# Substitutions in a minibinder against UPF0102 protein DRI98_07535

The starting design was a 74-residue minibinder lying across a helix and a strand of its target, the UPF0102 protein DRI98_07535 from Bacteroidota. All structures and effects described here are a model's predictions, and real binding may differ.

Target sequence: MNHCDIGRNAEQLAVGFLRARGYHIWRTNWRWGKKELDIVATFGGLLIVVEVKSMVGNRVNHPSEVVDQRKQRHIVRAAEGFIRVFNSHRPTRFDVIAVIYHAGRIEIEHIENAFRPEVE

Starting design: MDEVIVKINIGKKPSEKDVKARAKVARAFREELQKHVPEGTPVISRMKKEEGEKLARKLRALGLDVEIEPAEEQ

Backbone model:
């Protein structure tokens, strides 16, 4: 499996995983200017913005190992755009799904509330 | 520790009767697993016990071979 297929496969697995957990998928691969949101879903009255990361190796110990602060800020700004375009009034939660390819198994780690917007 | 490991074993396809429920969403996940995960390679996820038990029941109802194990406390 090449790297391009791994990334696309990871997003498709993440979408299916979320649906199996009862999430309603609103959009995938939403673009606004040069910013993109991997998955936007709803669950329990919340808007859930999910960043999907594929990796080879060990499980994620801290969300910053997957999505650094610069990427977090870009995701938050993209989510603000989504909220305006779709006039969402839902409180927003930012999650990470890591799809980790180990020898002999694939791990899906769903990190709820992985980060919050910084207040300036 | 109140977490479990949900382990989905990807093997032979279940019978049609095992998968015919309302099944569009769950059939999509089953199809993605079979398409993108090599047969014999389990898919695992750690989560809170109640959520893991709920997910396992859903996936088993769809004909998937699912185990639940206590999460190690590390």
């Amino acid at each position: 499996m090449n790297h391009c297929d791994i990334g696309r496969n990871a997003e498709q697995l993440a979408v299916g995983f979320l649906r199996a957990r009862g999430y309603h998928i609103w959009r995938t691969n939403w673009r606004w200017g040069k910013k993109e949101l991997d998955i936007v879903a709803t669950f329990g009255g919340l808007l859930i913005v999910v960043e999907v990361k594929s990796m080879v190796g060990n499980r994620v110990n801290h969300p910053s190992e997957v999505v650094d602060q610069r990427k977090q800020r870009h995701i938050v700004r993209a989510a603000e755009g989504f909220i305006r375009v779709f006039n969402s009034h839902r409180p927003t939660r930012f999650d990470v799904i890591a799809v980790i390819y180990h020898a002999g198994r694939i791990e899906i780690e769903h990190i709820e509330n992985a980060f919050r917007p910084e207040v300036e | 520790m109140d977490e479990v490991i949900v382990k989905i074993n990807i093997g032979k396809k279940p019978s049609e009767k095992d998968v015919k429920a309302r099944a569009k969403v769950a059939r999509a996940f089953r199809e993605e697993l079979q398409k993108h995960v090599p047969e014999g390679t389990p898919v695992i996820s750690r989560m809170k016990k109640e959520e893991g038990e709920k997910l396992a029941r859903k996936l088993r109802a769809l004909g998937l071979d699912v185990e639940i194990e206590p999460a190690e406390e590390q």

The binder's first helix ran along the target's helix, with Val25 on target Arg19, Phe29 on Gly16, Phe17 and Ala20, and His36 on Asn9 and Gln12. Its second strand paired with the target's strand through backbone hydrogen bonds to Ile106 and Ile108. From its second helix, Glu51, Leu55 and Lys58 reached the target's Ala20 and Arg21. Each mutant was made from, and compared with, the best design so far, called the incumbent.

## Glu32→Asn and Pro42→Tyr

Glu32, in the binder's first helix, grazed the target's Gln12 and Leu13. Pro42, in the pairing strand, rested on target Arg105 and made a backbone hydrogen bond with Ile106. With Asn and Tyr in their places, predicted affinity fell sharply. The model could not place the binder with confidence, leaving no contacts to interpret. A bulky ring may fit poorly at this end of the strand, but neither substitution was tested alone.

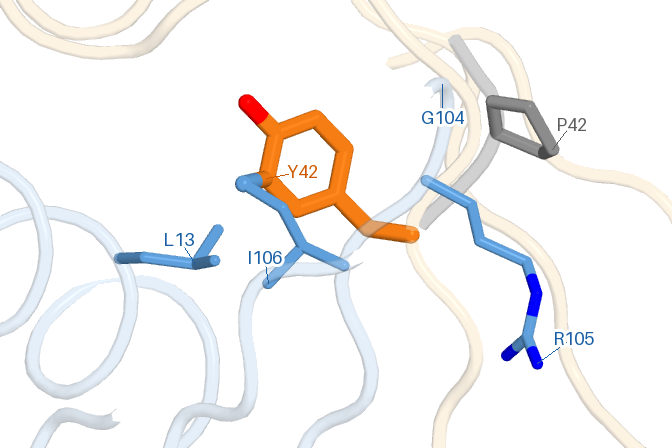
Pro42→Tyr near target Leu13, Gly104, Arg105 and Ile106, with the old side chain gray, the new one orange and target residues blue. In every panel, a dashed line is a polar contact in that particular model; a bond that most other predictions lack is treated as absent in the text.

## Ala23→Leu and Pro42→Gln

Ala23, in the first helix, had no steady contact with the target, while Pro42 lay against target Arg105. This mutant was predicted to bind more tightly and became the incumbent. Leu23 also stayed clear of the target, but Gln42 made backbone hydrogen bonds with target Gly104 as well as Ile106, and binder Thr41 gained contact with Gly104. Unlike proline, glutamine has a backbone NH to donate, which probably extended the pairing. Tyrosine has one too, so the side chain may also matter, and a contribution from Leu23 cannot be excluded.

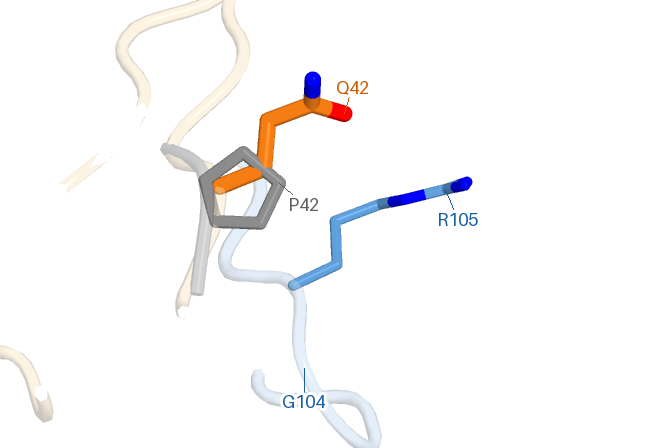
Pro42→Gln beside target Gly104 and Arg105.

## His36→Ser and Leu55→Ile

His36 both packed against and hydrogen-bonded to the target's Asn9 and Gln12, and Leu55 sat on target Ala20. Predicted affinity fell with this pair. Ser36 only brushed Asn9, Ile55 hardly reached target Ala20 and Arg21, and binder Lys58 lost its hydrogen bond to the Ala20 backbone. Serine is short and isoleucine branches closer to the backbone than leucine, so the grip probably loosened at both ends of the target's helix.

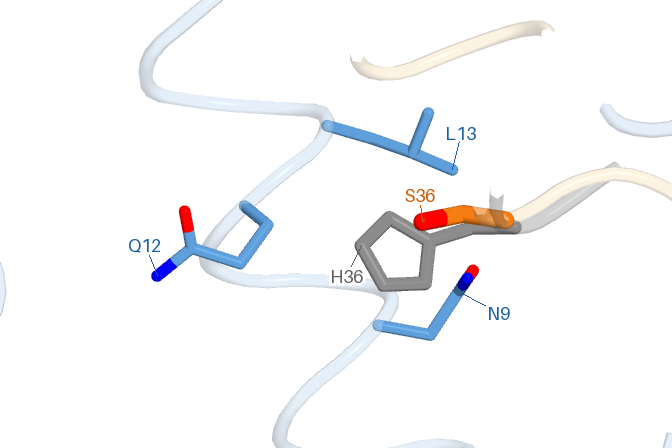
His36→Ser with target Asn9, Gln12 and Leu13.

## His36→Leu and Ile44→Gln

Here His36, the partner of target Asn9 and Gln12, changed along with Ile44, which lay on target Arg105 and Glu107 and paired its backbone with Ile106 and Ile108. Predicted affinity was essentially unchanged, and the incumbent stayed. Leu36 gave up the hydrogen bonds but packed on target Asn9, Gln12 and Leu13, so nonpolar contact may have substituted for polar. Gln44 left Glu107 but preserved the backbone pairing. Elsewhere, binder Leu55 and Lys58 gained contacts while Phe29 lost target Phe17.

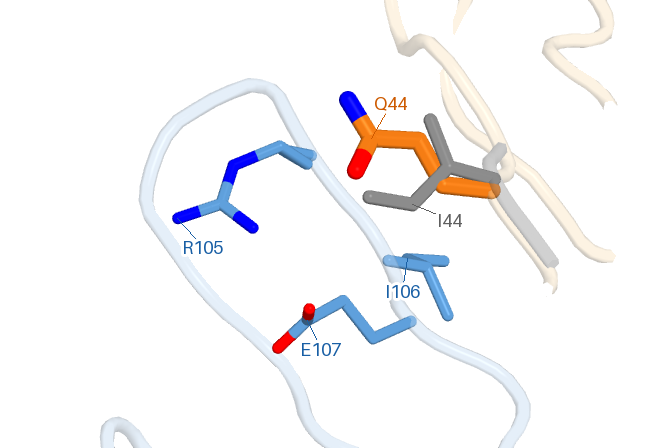
Ile44→Gln with target Arg105, Ile106 and Glu107.

## Glu32→Asp, Val43→Ile and Ile44→Lys

Glu32 skimmed the target's helix, Val43 packed on target Ile108, and Ile44 covered target Arg105 and Glu107. The mutant was predicted to bind more weakly. Asp32 remained marginal and Ile43 kept Ile108, but Lys44 brought a positive charge close to Arg105. Repulsion is a plausible cause, although binder His36 also lost its packing and side-chain hydrogen bond with target Asn9, keeping only a backbone-mediated bond there.

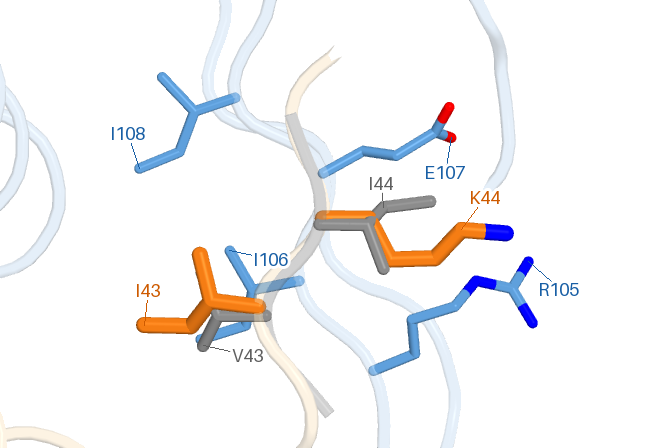
Ile44→Lys and Val43→Ile along target Arg105, Ile106, Glu107 and Ile108.

## His36→Tyr, Ser45→Thr and Met47→Pro

His36 held the target's Asn9 and Gln12. In the binder's strand, Ser45 touched target Phe17 and Ile108 and hydrogen-bonded to the latter's backbone, while Met47 lay on target Phe17 and Arg21. Together the substitutions lowered predicted affinity. Tyr36 kept Asn9 but lost Gln12, Thr45 kept the hydrogen bond but no longer packed on Ile108, and Pro47 made no lasting contact. These losses apparently outweighed a new salt bridge between binder Arg46 and target Glu107.

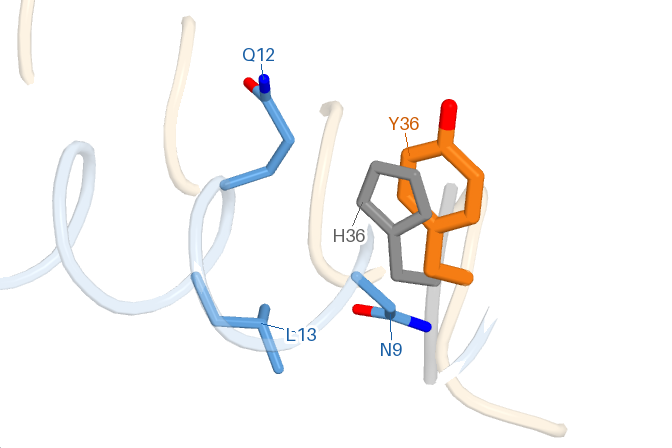
His36→Tyr with target Asn9, Gln12 and Leu13.

## Leu33→Arg and Val43→Met

Leu33, in the first helix, lightly touched the target's Leu13, and Val43 sat on target Ile108. Binding was predicted to weaken. Met43 reached both Leu13 and Ile108, but Arg33 made no steady contact, binder Phe29 lost target Phe17 and Ala20, and binder Val37 lost Leu13. Binder Lys24 also came close to the like-charged target Arg19. Longer side chains, one of them charged, may have displaced the binder's helix from this hydrophobic patch.

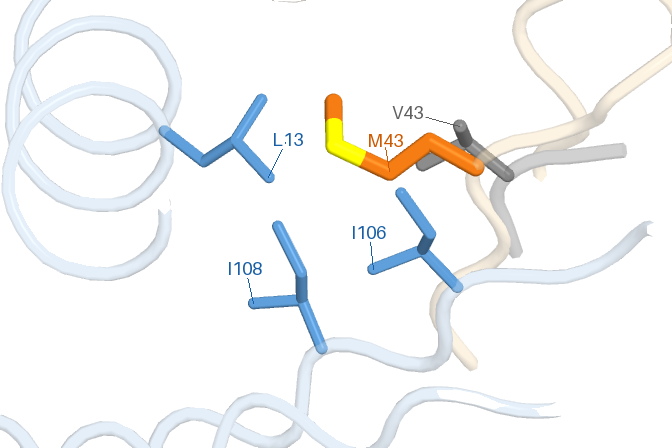
Val43→Met among target Leu13, Ile106 and Ile108.

## Glu32→Asn and His36→Leu

Both positions faced the target's helix, Glu32 in loose contact with Gln12 and Leu13, and His36 hydrogen-bonded to Asn9 and Gln12. The mutant was predicted to bind about as tightly as the incumbent, which was retained. Asn32 just grazed Gln12, and Leu36 again packed on Asn9, Gln12 and Leu13. Because Asn32 was tolerated here, Tyr42 became the likelier cause of the first mutant's large drop.

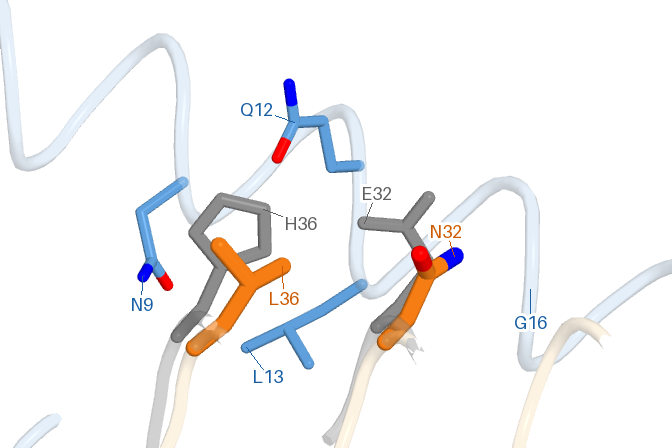
His36→Leu and Glu32→Asn facing target Asn9, Gln12, Leu13 and Gly16.

## Val37→Ala, Ile44→Pro and Glu51→Asp

Val37, in a binder loop, packed on the target's Leu13 and Ile106. Ile44 paired with target Ile106 and Ile108, and Glu51 formed a salt bridge with target Arg21 while lying near Glu112. Predicted affinity fell steeply, and no reliable pose emerged. Proline cannot donate a backbone hydrogen bond, so Pro44 probably broke the strand pairing. The shorter side chains at 37 and 51 may have added to the loss.

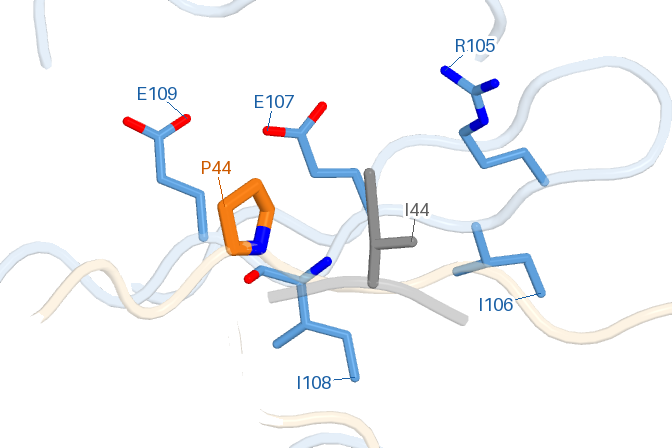
Ile44→Pro laid onto the earlier design's pose, beside target Arg105 through Glu109.

## Val43→Ile and Lys58→Arg

Val43 rested on the target's Ile108, and Lys58 hydrogen-bonded to the backbone of target Ala20. Predicted affinity held level, so neither substitution was kept. Ile43 stayed on Ile108, Arg58 bonded to the backbones of both Ala20 and Arg21, and binder Leu55 gained contact with Arg21. The extra bond may be too exposed to water to add much. Tolerance of Ile43 also made it a less likely cause of the earlier loss with Asp32 and Lys44.

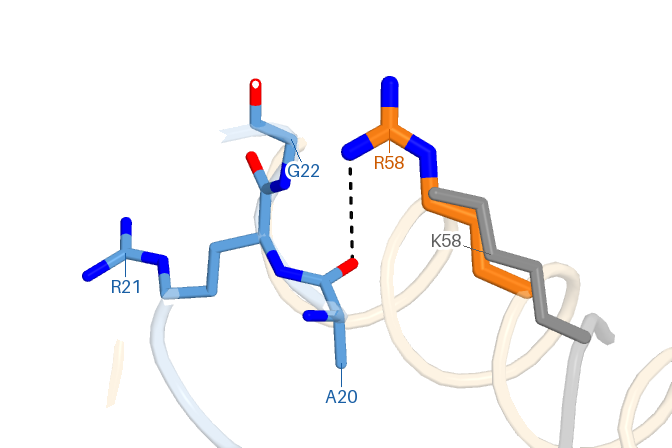
Lys58→Arg near target Ala20, Arg21 and Gly22.

## Phe29→Trp, Glu32→Ile and Ile44→Tyr

Phe29 covered the target's Gly16, Phe17 and Ala20, Glu32 skirted Gln12 and Leu13, and Ile44 lay on Arg105 and Glu107. This mutant was predicted to bind more weakly. Yet Trp29 added target Leu13, Ile32 packed on Gln12 and Leu13, and Tyr44 added packing on Ile106 and a hydrogen bond to Glu107. The contacts did not explain the loss, though one of the larger rings may have fitted with strain.

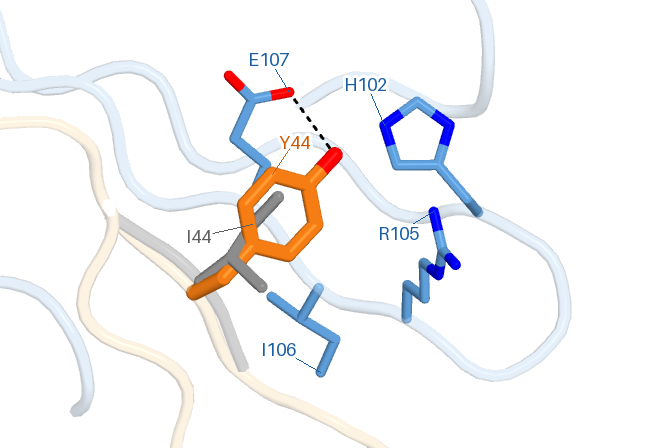
Ile44→Tyr with target His102, Arg105, Ile106 and Glu107.

## Val25→Gly and His36→Asn

Val25 packed against the target's Arg19, and His36 against Asn9 and Gln12 at the other end of the helix contact. Predicted affinity rose, and the mutant took over as incumbent. Gly25 barely met target Gly16, Arg19 and Ala20, but binder Ala28 now packed on Arg19 and Phe29 reached target Ile108. Asn36 packed on Asn9, Gln12 and Leu13, with a hydrogen bond to Gln12 and a backbone-mediated one to Asn9. Removing the valine may have let the helices settle closer, although the two substitutions' effects were not separated.

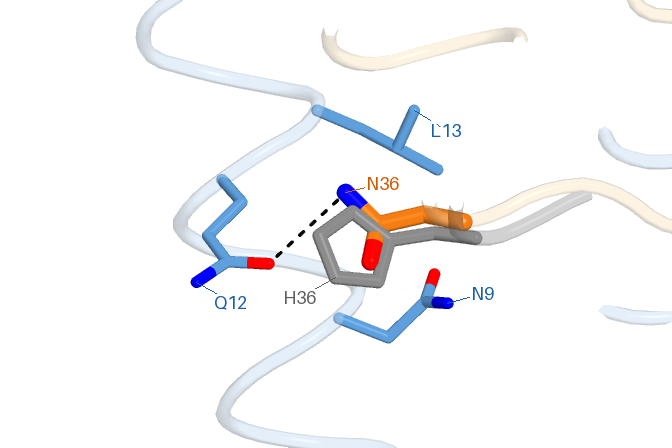
His36→Asn with target Asn9, Gln12 and Leu13.

## Phe29→Val and Glu51→Pro

Phe29 now spanned the target's Gly16, Phe17, Ala20 and Ile108, whereas Glu51 only brushed target Arg21. The pair reduced predicted affinity. Val29 touched just Arg19 and Ala20, and Pro51 stayed peripheral. Binder Glu32 left target Gln12 and formed a salt bridge with Arg19, which Ala28 no longer touched. Valine was probably too small to fill the space between the target's helix and strand, and proline may also have disturbed the binder's second helix.

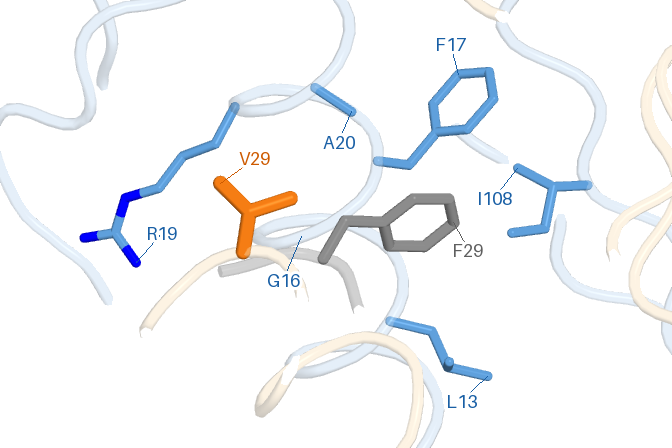
Phe29→Val among target Leu13, Gly16, Phe17, Arg19, Ala20 and Ile108.

## Lys24→Tyr, Glu32→Ile and Asn36→Ile

All three positions lay in the first helix. Lys24 grazed the target's Arg19, Glu32 packed on Gln12, and Asn36 touched Asn9, Gln12 and Leu13, hydrogen-bonding to the first two. The mutant was predicted to bind more tightly and replaced the incumbent. Tyr24 still only grazed Arg19, Ile32 packed on Gln12 and Leu13, and Ile36 on Asn9 and Leu13, while binder Val37 lost Leu13. Covering Leu13 with nonpolar side chains may have helped, as may removing a positive charge near Arg19. Ile32 had also appeared in a weaker mutant, where Trp29 or Tyr44 could have masked any benefit.

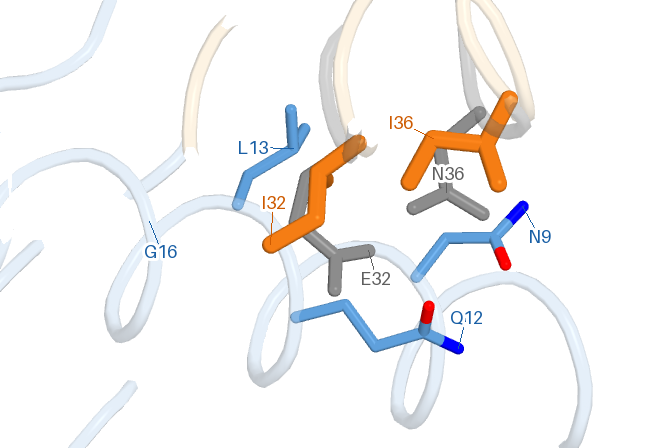
Asn36→Ile and Glu32→Ile facing target Asn9, Gln12, Leu13 and Gly16.

## Ile36→Asn and Ile44→Gln

Ile36 packed on the target's Asn9 and Leu13, and Ile44 on Arg105 and Glu107. Predicted affinity hardly moved, leaving the incumbent in place. Asn36 traded the packing for a backbone-mediated hydrogen bond to Asn9, and Gln44 again kept Arg105 and the strand pairing. This suggested that the preceding gain owed more to Tyr24 or Ile32 than to Ile36.

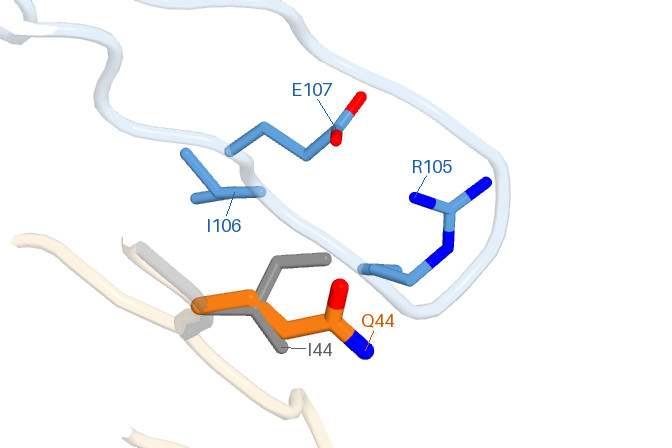
Ile44→Gln beside target Arg105, Ile106 and Glu107.

## Ile36→Leu, Thr41→Pro and Gln42→Glu

Ile36 sat on the target's Asn9 and Leu13, Thr41 packed on Arg105 and Ile106, and Gln42 paired its backbone with Gly104 and Ile106. The mutant was predicted to bind far more weakly, and its placement was too uncertain to assign contacts. Leu36 had been tolerated before, so suspicion fell on the strand. Pro41 could have distorted the start of the pairing, though the new charge on Glu42 could not be ruled out.

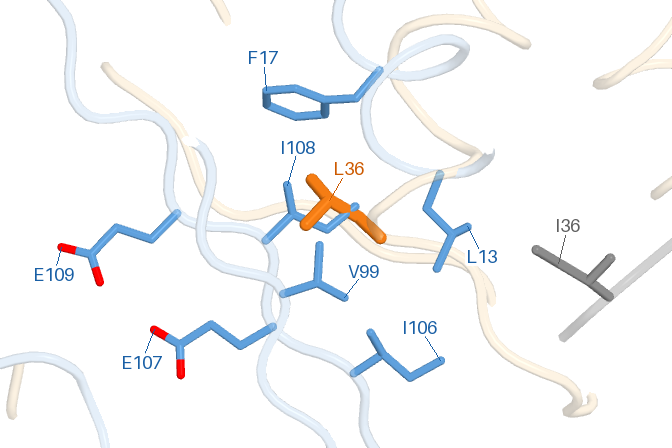
Ile36→Leu laid onto the earlier design's pose, with target Leu13, Phe17, Val99 and Ile106 through Glu109.

## Glu31→Lys, Ile36→Asn and Met47→Leu

Glu31, in the first helix, had no consistent target contact, Ile36 touched target Asn9 and Leu13, and Met47 lay on target Phe17. Predicted affinity stayed about the same, and the incumbent stood. Lys31 remained out of contact, Asn36 packed on and hydrogen-bonded with Asn9, Leu47 kept Phe17, and binder Val37 regained Leu13. With the same hydrophobic surface still covered, the changes were probably conservative in effect.

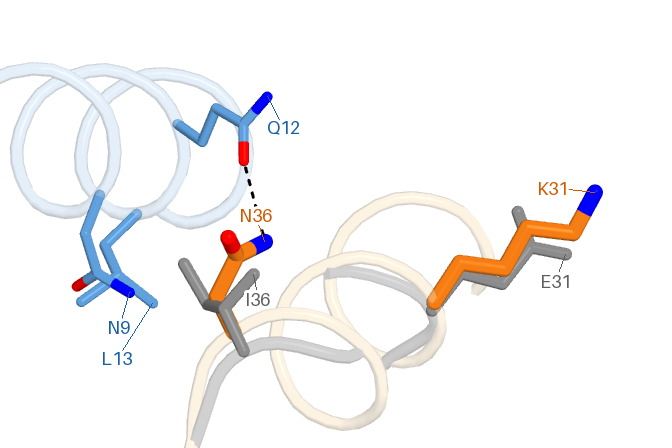
Ile36→Asn and Glu31→Lys with target Asn9, Gln12 and Leu13.

## The final design

The best design carried Ala23→Leu, Lys24→Tyr, Val25→Gly, Glu32→Ile, His36→Ile and Pro42→Gln. It was predicted to bind far more tightly than the start, with a confidently modelled interface, although binder Arg46 lay near the like-charged target Arg59.

Final sequence: MDEVIVKINIGKKPSEKDVKARLYGARAFREILQKIVPEGTQVISRMKKEEGEKLARKLRALGLDVEIEPAEEQ

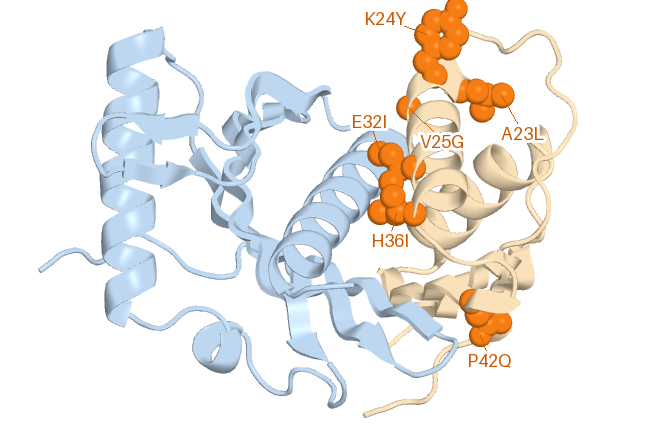
The final complex, with the target pale blue, the binder pale orange and side chains that differ from the start as orange spheres.

## What this target wants from a binder

The predictions favored a strand, at binder positions 41 to 45, paired with the target's Gly104, Ile106 and Ile108. Gln suited 42, Val or Ile suited 43, and Ile or Gln suited 44, with Ser45 bonding to the Ile108 backbone. Every mutant that introduced proline into this strand lost predicted affinity, as did those with Tyr or Glu at 42, or Lys or Tyr at 44, always alongside other substitutions.

Against the target's helix, they favored mostly nonpolar side chains of moderate size: Phe at 29 rather than Val or Trp, Ile at 32 over target Leu13, Met or Leu at 47 on Phe17, and Leu at 55 on Ala20. Gly25 and Tyr24, near target Arg19, each arrived with a gain. Position 36 accepted His, Leu, Asn or Ile, whereas Ser and Tyr appeared only in weaker mutants. Positive charge at 33 or beside target Arg105 looked best avoided, and extra hydrogen bonds or salt bridges at the rim did not reliably raise predicted affinity.